# A two-helix minibinder against a Patescibacteria Nudix domain

The surface this binder covers lies on a Nudix hydrolase domain-containing protein from the Patescibacteria group. It spans helices near the target's C-terminus, a neighbouring strand and the loops around them. The binder has 64 residues and meets this surface with two helices.

Target sequence: MRNIKVEYHKVVDILIFNDKHQLALQKRALSDKSFPGHWDFSAGGHIDRNEEAQKAAEREILEELGVSGQAIFMSQEYFQYPDWDPSILRDVETSIFKMFYNGPFRINSKEVEKIIFFDLRTIQKMIDQGNKFHPEFLLTWQKGIVLHAV

Starting binder: SVIEEIEEIIEYLGKRVKQHIKNLKEDAKTQSPKELIRDSYLFLFSLPKLGEFKLQEVLEKAKQ

Predicted complex (target, then binder):
Amino acid sequence: MRNIKVEYHKVVDILIFNDKHQLALQKRALSDKSFPGHWDFSAGGHIDRNEEAQKAAEREILEELGVSGQAIFMSQEYFQYPDWDPSILRDVETSIFKMFYNGPFRINSKEVEKIIFFDLRTIQKMIDQGNKFHPEFLLTWQKGIVLHAV
Amino acid sequence: SVIEEIEEIIEYLGKRVKQHIKNLKEDAKTQSPKELIRDSYLFLFSLPKLGEFKLQEVLEKAKQ
Repeated sequence: MRNIKVEYHKVVDILIFNDKHQLALQKRALSDKSFPGHWDFSAGGHIDRNEEAQKAAEREILEELGVSGQAIFMSQEYFQYPDWDPSILRDVETSIFKMFYNGPFRINSKEVEKIIFFDLRTIQKMIDQGNKFHPEFLLTWQKGIVLHAV
Repeated sequence: SVIEEIEEIIEYLGKRVKQHIKNLKEDAKTQSPKELIRDSYLFLFSLPKLGEFKLQEVLEKAKQ
């Protein structure tokens, strides 16, 4: 390989909205090996071998947030972005889901530092101010997918 | 107009660049050079894509 290391990822990402049209964002655990302390989707993770995206989404919501429920498929997206190790390029296929839920959450503190509902205008201000967001969430936001989902 | 929409995009990207520089100066008080470089790699990678997505919105409006 000519010094470009590409990692291929197949994942799910979940957008949880409440009845005030606010999006729940998680803050990744500071101990995470990947993008520690960054704001991210409500939940997400890799699809296991032989696992359907729908099942992976519902599993991740339960594991990370302690919530049981059915997620609604939104779209499948393909992104490339630098990994936390900038010598690695991530090539990602993500299945994006949404879910309506008002809380409360029972977070897995090993993976999630906290989860907070934000107005979308507040999220835009946080992005404009350069707060740390996972690049996959940023690309999804920039493409307008979150605004379309509300 | 299309020209005005393009100008707004370029001005917004400029504001994001200025904000990143401001944040680097503050972060330099507590963060290592490796961390500052990593944040800048991520920023520089995402900025052109933001411009592309916004320009695509202008193009889609112009087709309507």

All structures and binding effects here are computed, not measured, and may be mistaken. Each candidate carries one binder mutation and is compared with the baseline, the best design up to that point.

## Along the binder's second helix

The first candidate is K49T, at a lysine that rests against the target's L139. Predicted affinity falls sharply, and the model cannot place the binder with any certainty. Lysine's long carbon chain may be serving as a nonpolar contact that threonine is too short to make. Threonine, branched close to the backbone, also suits a helix less well.

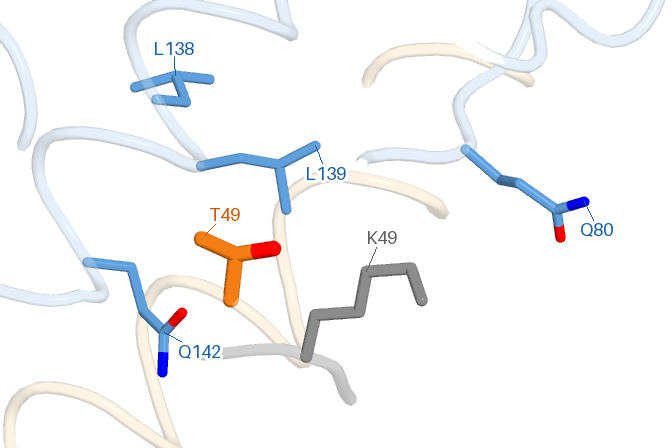
K49T near target Q80, L138, L139 and Q142, with the old side chain gray, the new one orange and target residues blue. Here and below, any dashes link polar atoms that lie close in one sampled model; the discussion ignores those that don't recur across predictions.

F45L replaces a ring that lies across the target's Q80, Y81 and P82. This candidate is far less likely to bind, by the model, and has no dependable docked position. Leucine is still hydrophobic, so the loss suggests that this stretch of strand needs the breadth of a flat aromatic face.

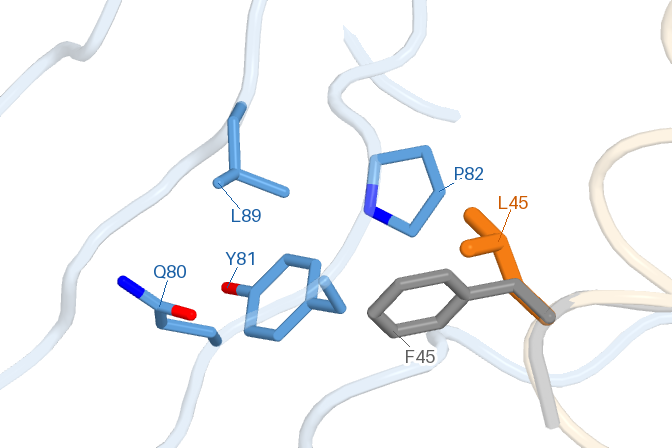
F45L overlaid on the earlier design's pose, with target Q80, Y81, P82 and L89.

The binder's R38 leans on the target's W84 and hydrogen-bonds to its backbone. Changing it to tryptophan, R38W, puts the candidate far behind in the prediction, with its placement unresolved. A rigid indole probably cannot follow this loop as a flexible arginine does.

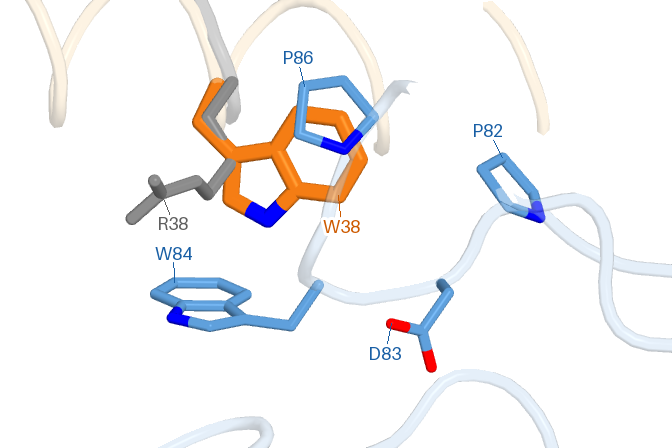
R38W beside target P82, D83, W84 and P86.

## The target's helices and the patch by P82

On the binder's first helix, Y12H alters a tyrosine that hydrogen-bonds to target Q124 and D128 and also rests against D128. Predicted affinity falls, and no reliable arrangement of the two chains emerges. Histidine can form hydrogen bonds too, but it likely falls short of the partners that tyrosine's hydroxyl reaches.

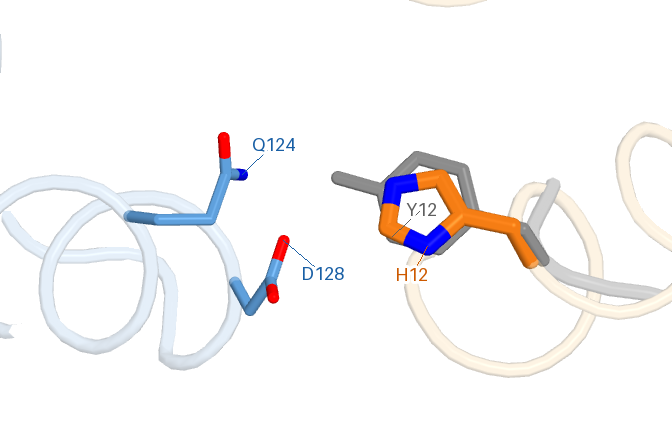
Y12H with target Q124 and D128.

L42W enlarges a leucine that sits against the target's F35 and P82. The candidate comes out behind in the prediction. Tryptophan keeps P82 and reaches P135 but loses F35, which suggests that the ring is too bulky to settle where leucine does.

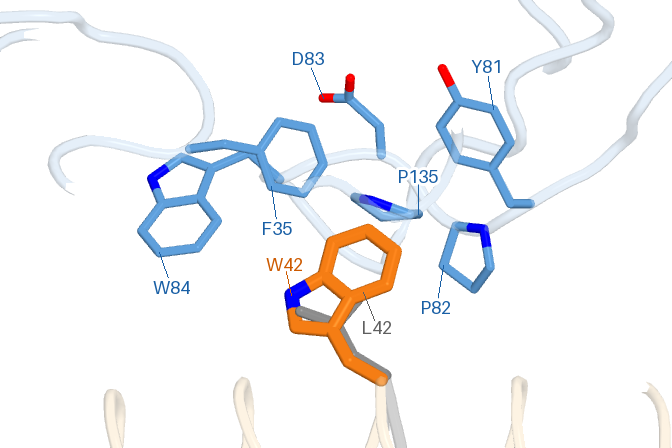
L42W among target F35, Y81, P82, W84 and P135.

F53Y adds a hydroxyl to a ring that touches target L139, Q142 and K143. By the model, this candidate is more likely to bind, and it becomes the baseline. Tyrosine stays against Q142 and K143, gives up L139 and shows no new hydrogen bond, so the contacts do not explain the gain. A polar tip may simply suit these polar neighbours.

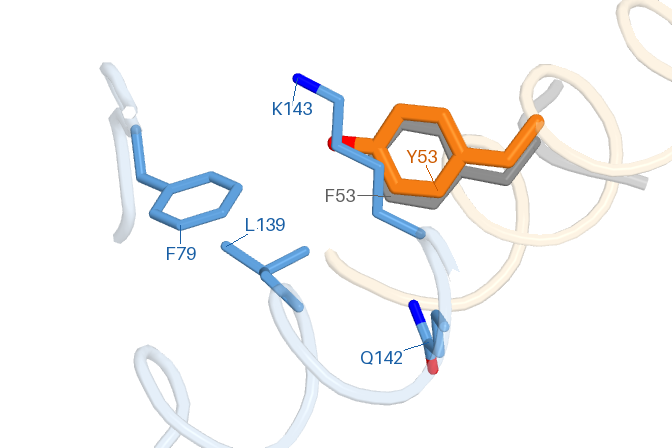
F53Y near target F79, L139, Q142 and K143.

## Around W84 and the stretch from I127 to Q129

R38W is now tested with Y53 in place, again replacing the arginine that touches target W84 and bonds to its backbone. Once more predicted affinity falls steeply and the docking is uncertain. The mismatch appears to be independent of the change at the other end of the helix.

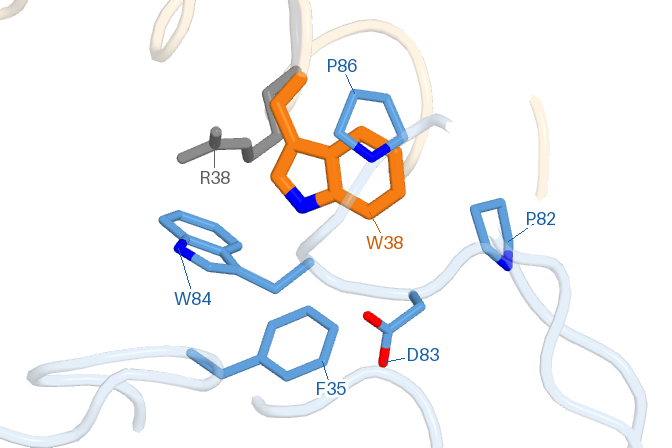
R38W on the Y53 baseline, with target F35, P82, D83, W84 and P86.

R38F puts a smaller ring in place of the same arginine and its contacts with W84. This candidate is less likely to bind, by the model. Phenylalanine touches target F35, D83 and W84 but makes no backbone hydrogen bond. Elsewhere, binder Y41 loses target P86 and binder L42 loses F35. Both aromatics may fit this loop poorly, and here the new contacts seem to come at the neighbours' expense.

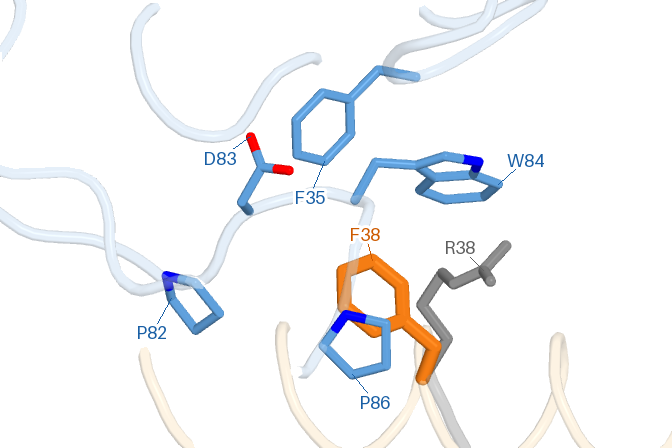
R38F with target F35, P82, D83, W84 and P86.

R16W changes a first-helix arginine that lies along the target's I127 and D128. The candidate comes out far behind in the prediction, and the model finds no convincing way to seat it. Arginine offers a slender chain for the isoleucine and a positive charge near the aspartate, a combination that tryptophan probably cannot replace.

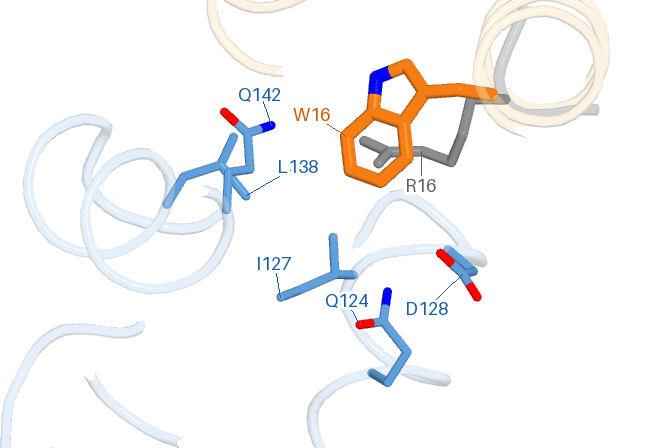
R16W near target Q124, I127, D128, L138 and Q142.

With L42K, a charge replaces the leucine between target F35 and P82. There is a large fall in predicted affinity, and the binding position is left in doubt. The likely cost is that lysine's amino group must shed water to enter a nonpolar patch.

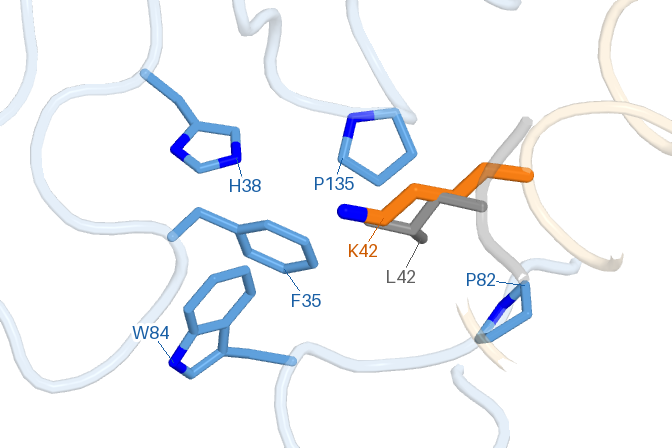
L42K among target F35, H38, P82, W84 and P135.

N23E removes an asparagine that hydrogen-bonds to the backbone of target Q129. The model rates the candidate much less likely to bind and gives it no trustworthy placement. If asparagine donates to a backbone carbonyl here, a charged glutamate cannot take over, because it only accepts hydrogen bonds. It is also longer.

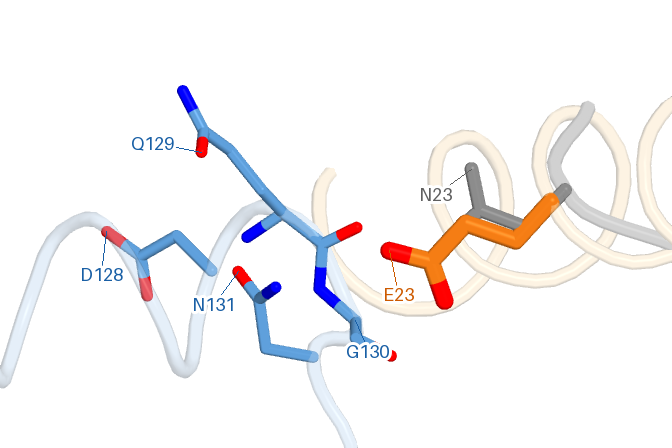
N23E overlaid on the earlier design's pose, with target D128, Q129, G130 and N131.

## The face from P135 to Q142

S46L lengthens a serine that only grazes the target's L138 and Q142. Predicted affinity rises substantially, and the mutation joins F53Y in the baseline. Leucine settles against target P135 and L139, while binder F45 gains a contact with target L89. The larger side chain probably fills a hydrophobic space that serine leaves open, and leucine also favors a helix more than serine does.

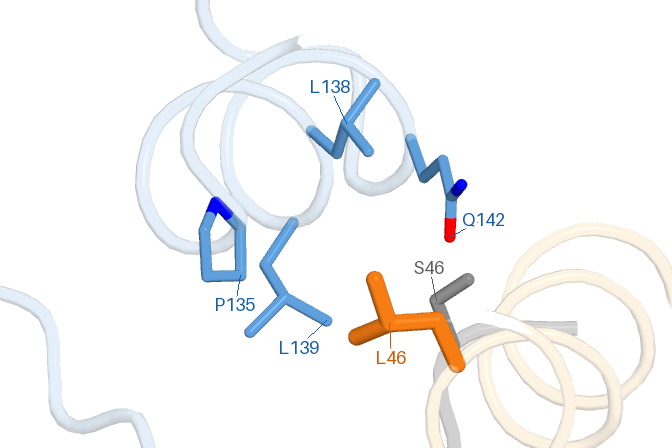
S46L with target P135, L138, L139 and Q142.

One turn along, L50E replaces a leucine that touches target Q142 and shares a backbone hydrogen bond with it. The candidate comes out about level in the prediction and is not carried forward. Glutamate still lies against Q142, though the hydrogen bond is absent. This position seems exposed enough to accept a charge.

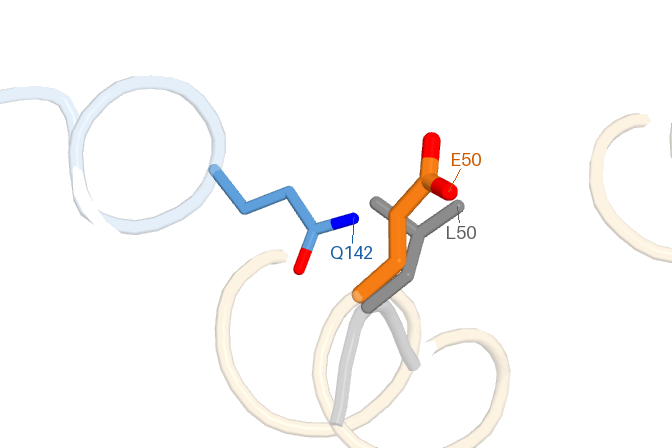
L50E beside target Q142.

## The binder's first helix, its loop and the F35 patch

R16Y brings another aromatic to the arginine position over target I127 and D128. Predicted affinity falls. Tyrosine keeps D128 but loses I127, and the binder's neighbouring Y12 loses its hydrogen bond to target Q124. Together with R16W, this suggests that a stiff, uncharged ring fits poorly here.

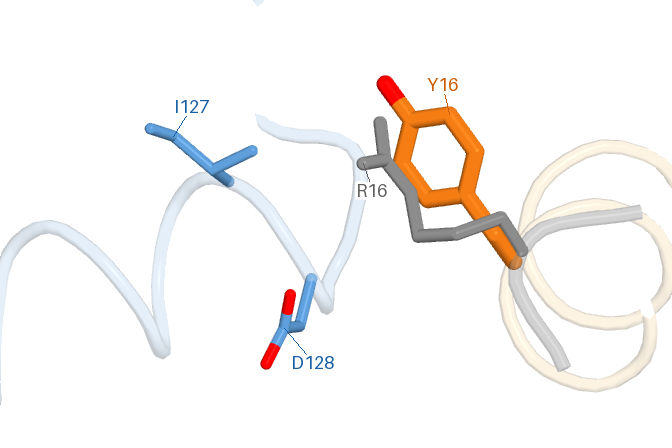
R16Y with target I127 and D128.

In the loop between the binder's helices, Q31F changes a glutamine that just brushes the target's K132. The candidate is far less likely to bind, by the model, and its docking is unreliable. So light a contact does not account for so large a loss. The ring may disturb the loop or crowd the nearby salt bridge between binder D39 and K132.

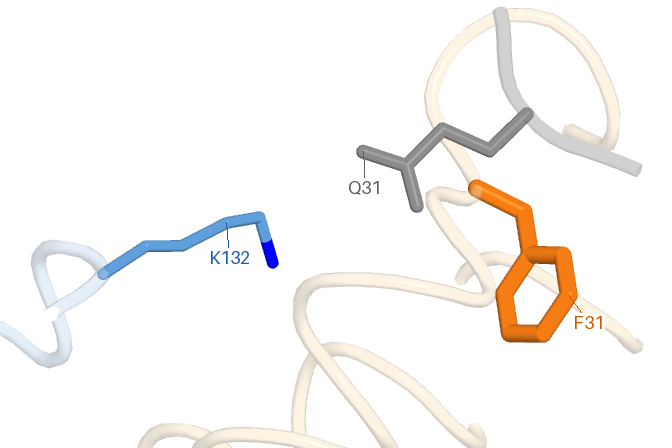
Q31F overlaid on the earlier design's pose, with target K132.

D27S shortens a first-helix aspartate that is likewise at the edge of contact with target K132. Predicted affinity is essentially unchanged, and the baseline keeps D27. Serine makes no consistent contact with the target, so the aspartate's charge probably contributes little.

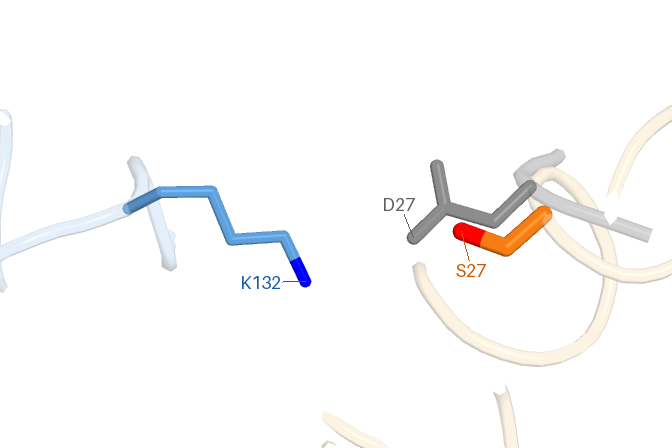
D27S near target K132.

L42M substitutes methionine for the leucine touching target F35 and P82. The candidate comes out ahead in the prediction and becomes the baseline. Methionine keeps both contacts and extends to P135. Being nonpolar, unbranched and flexible, it can plausibly span the patch without tryptophan's bulk or lysine's charge.

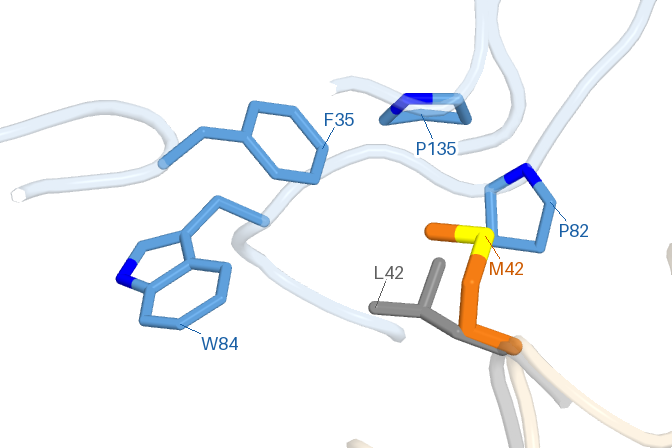
L42M among target F35, P82, W84 and P135.

## The whole interface

The best design combines F53Y, S46L and L42M. By the model it is far more likely to bind than the starting binder, and its interface is predicted with confidence.

Final binder: SVIEEIEEIIEYLGKRVKQHIKNLKEDAKTQSPKELIRDSYMFLFLLPKLGEYKLQEVLEKAKQ

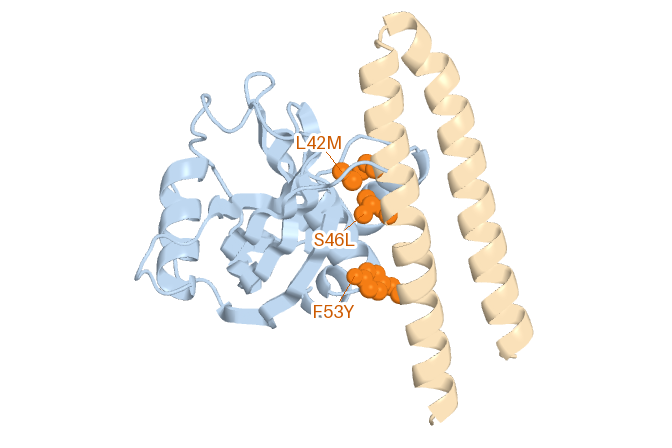
The final complex, with the target pale blue, the binder pale orange and the side chains that differ from the start as orange spheres.

The predictions favor a hydrophobic core on the binder's second helix. Position 42 suits a flexible nonpolar chain across target F35, P82 and P135. Position 45 suits an aromatic ring over Q80, Y81, P82 and L89, and position 46 a leucine against P135, L138 and L139. Beyond these, the long K49 covers target L139, and tyrosine is preferred to phenylalanine at 53, beside Q142 and K143.

Around that core, the predictions favor keeping the polar residues. Binder Y12 bonds to target Q124 and D128, N23 bonds to the backbone of Q129, and R16 lies along I127. R38 rests on target W84, although its hydrogen bond is absent from the final model, so its shape or charge may matter as much as that bond. The salt bridge from binder D39 to target K132 and the contacts of binder Q19 with Q129 and Y41 with P86 are present in both the starting and final designs, but are untested. Positions 27 and 50 each tolerate the one substitution tried.

The changes to avoid, on these predictions, are aromatic rings at binder positions 16, 31 and 38, a charge or a very large ring at 42, glutamate at 23, and shorter side chains at 12, 45 and 49.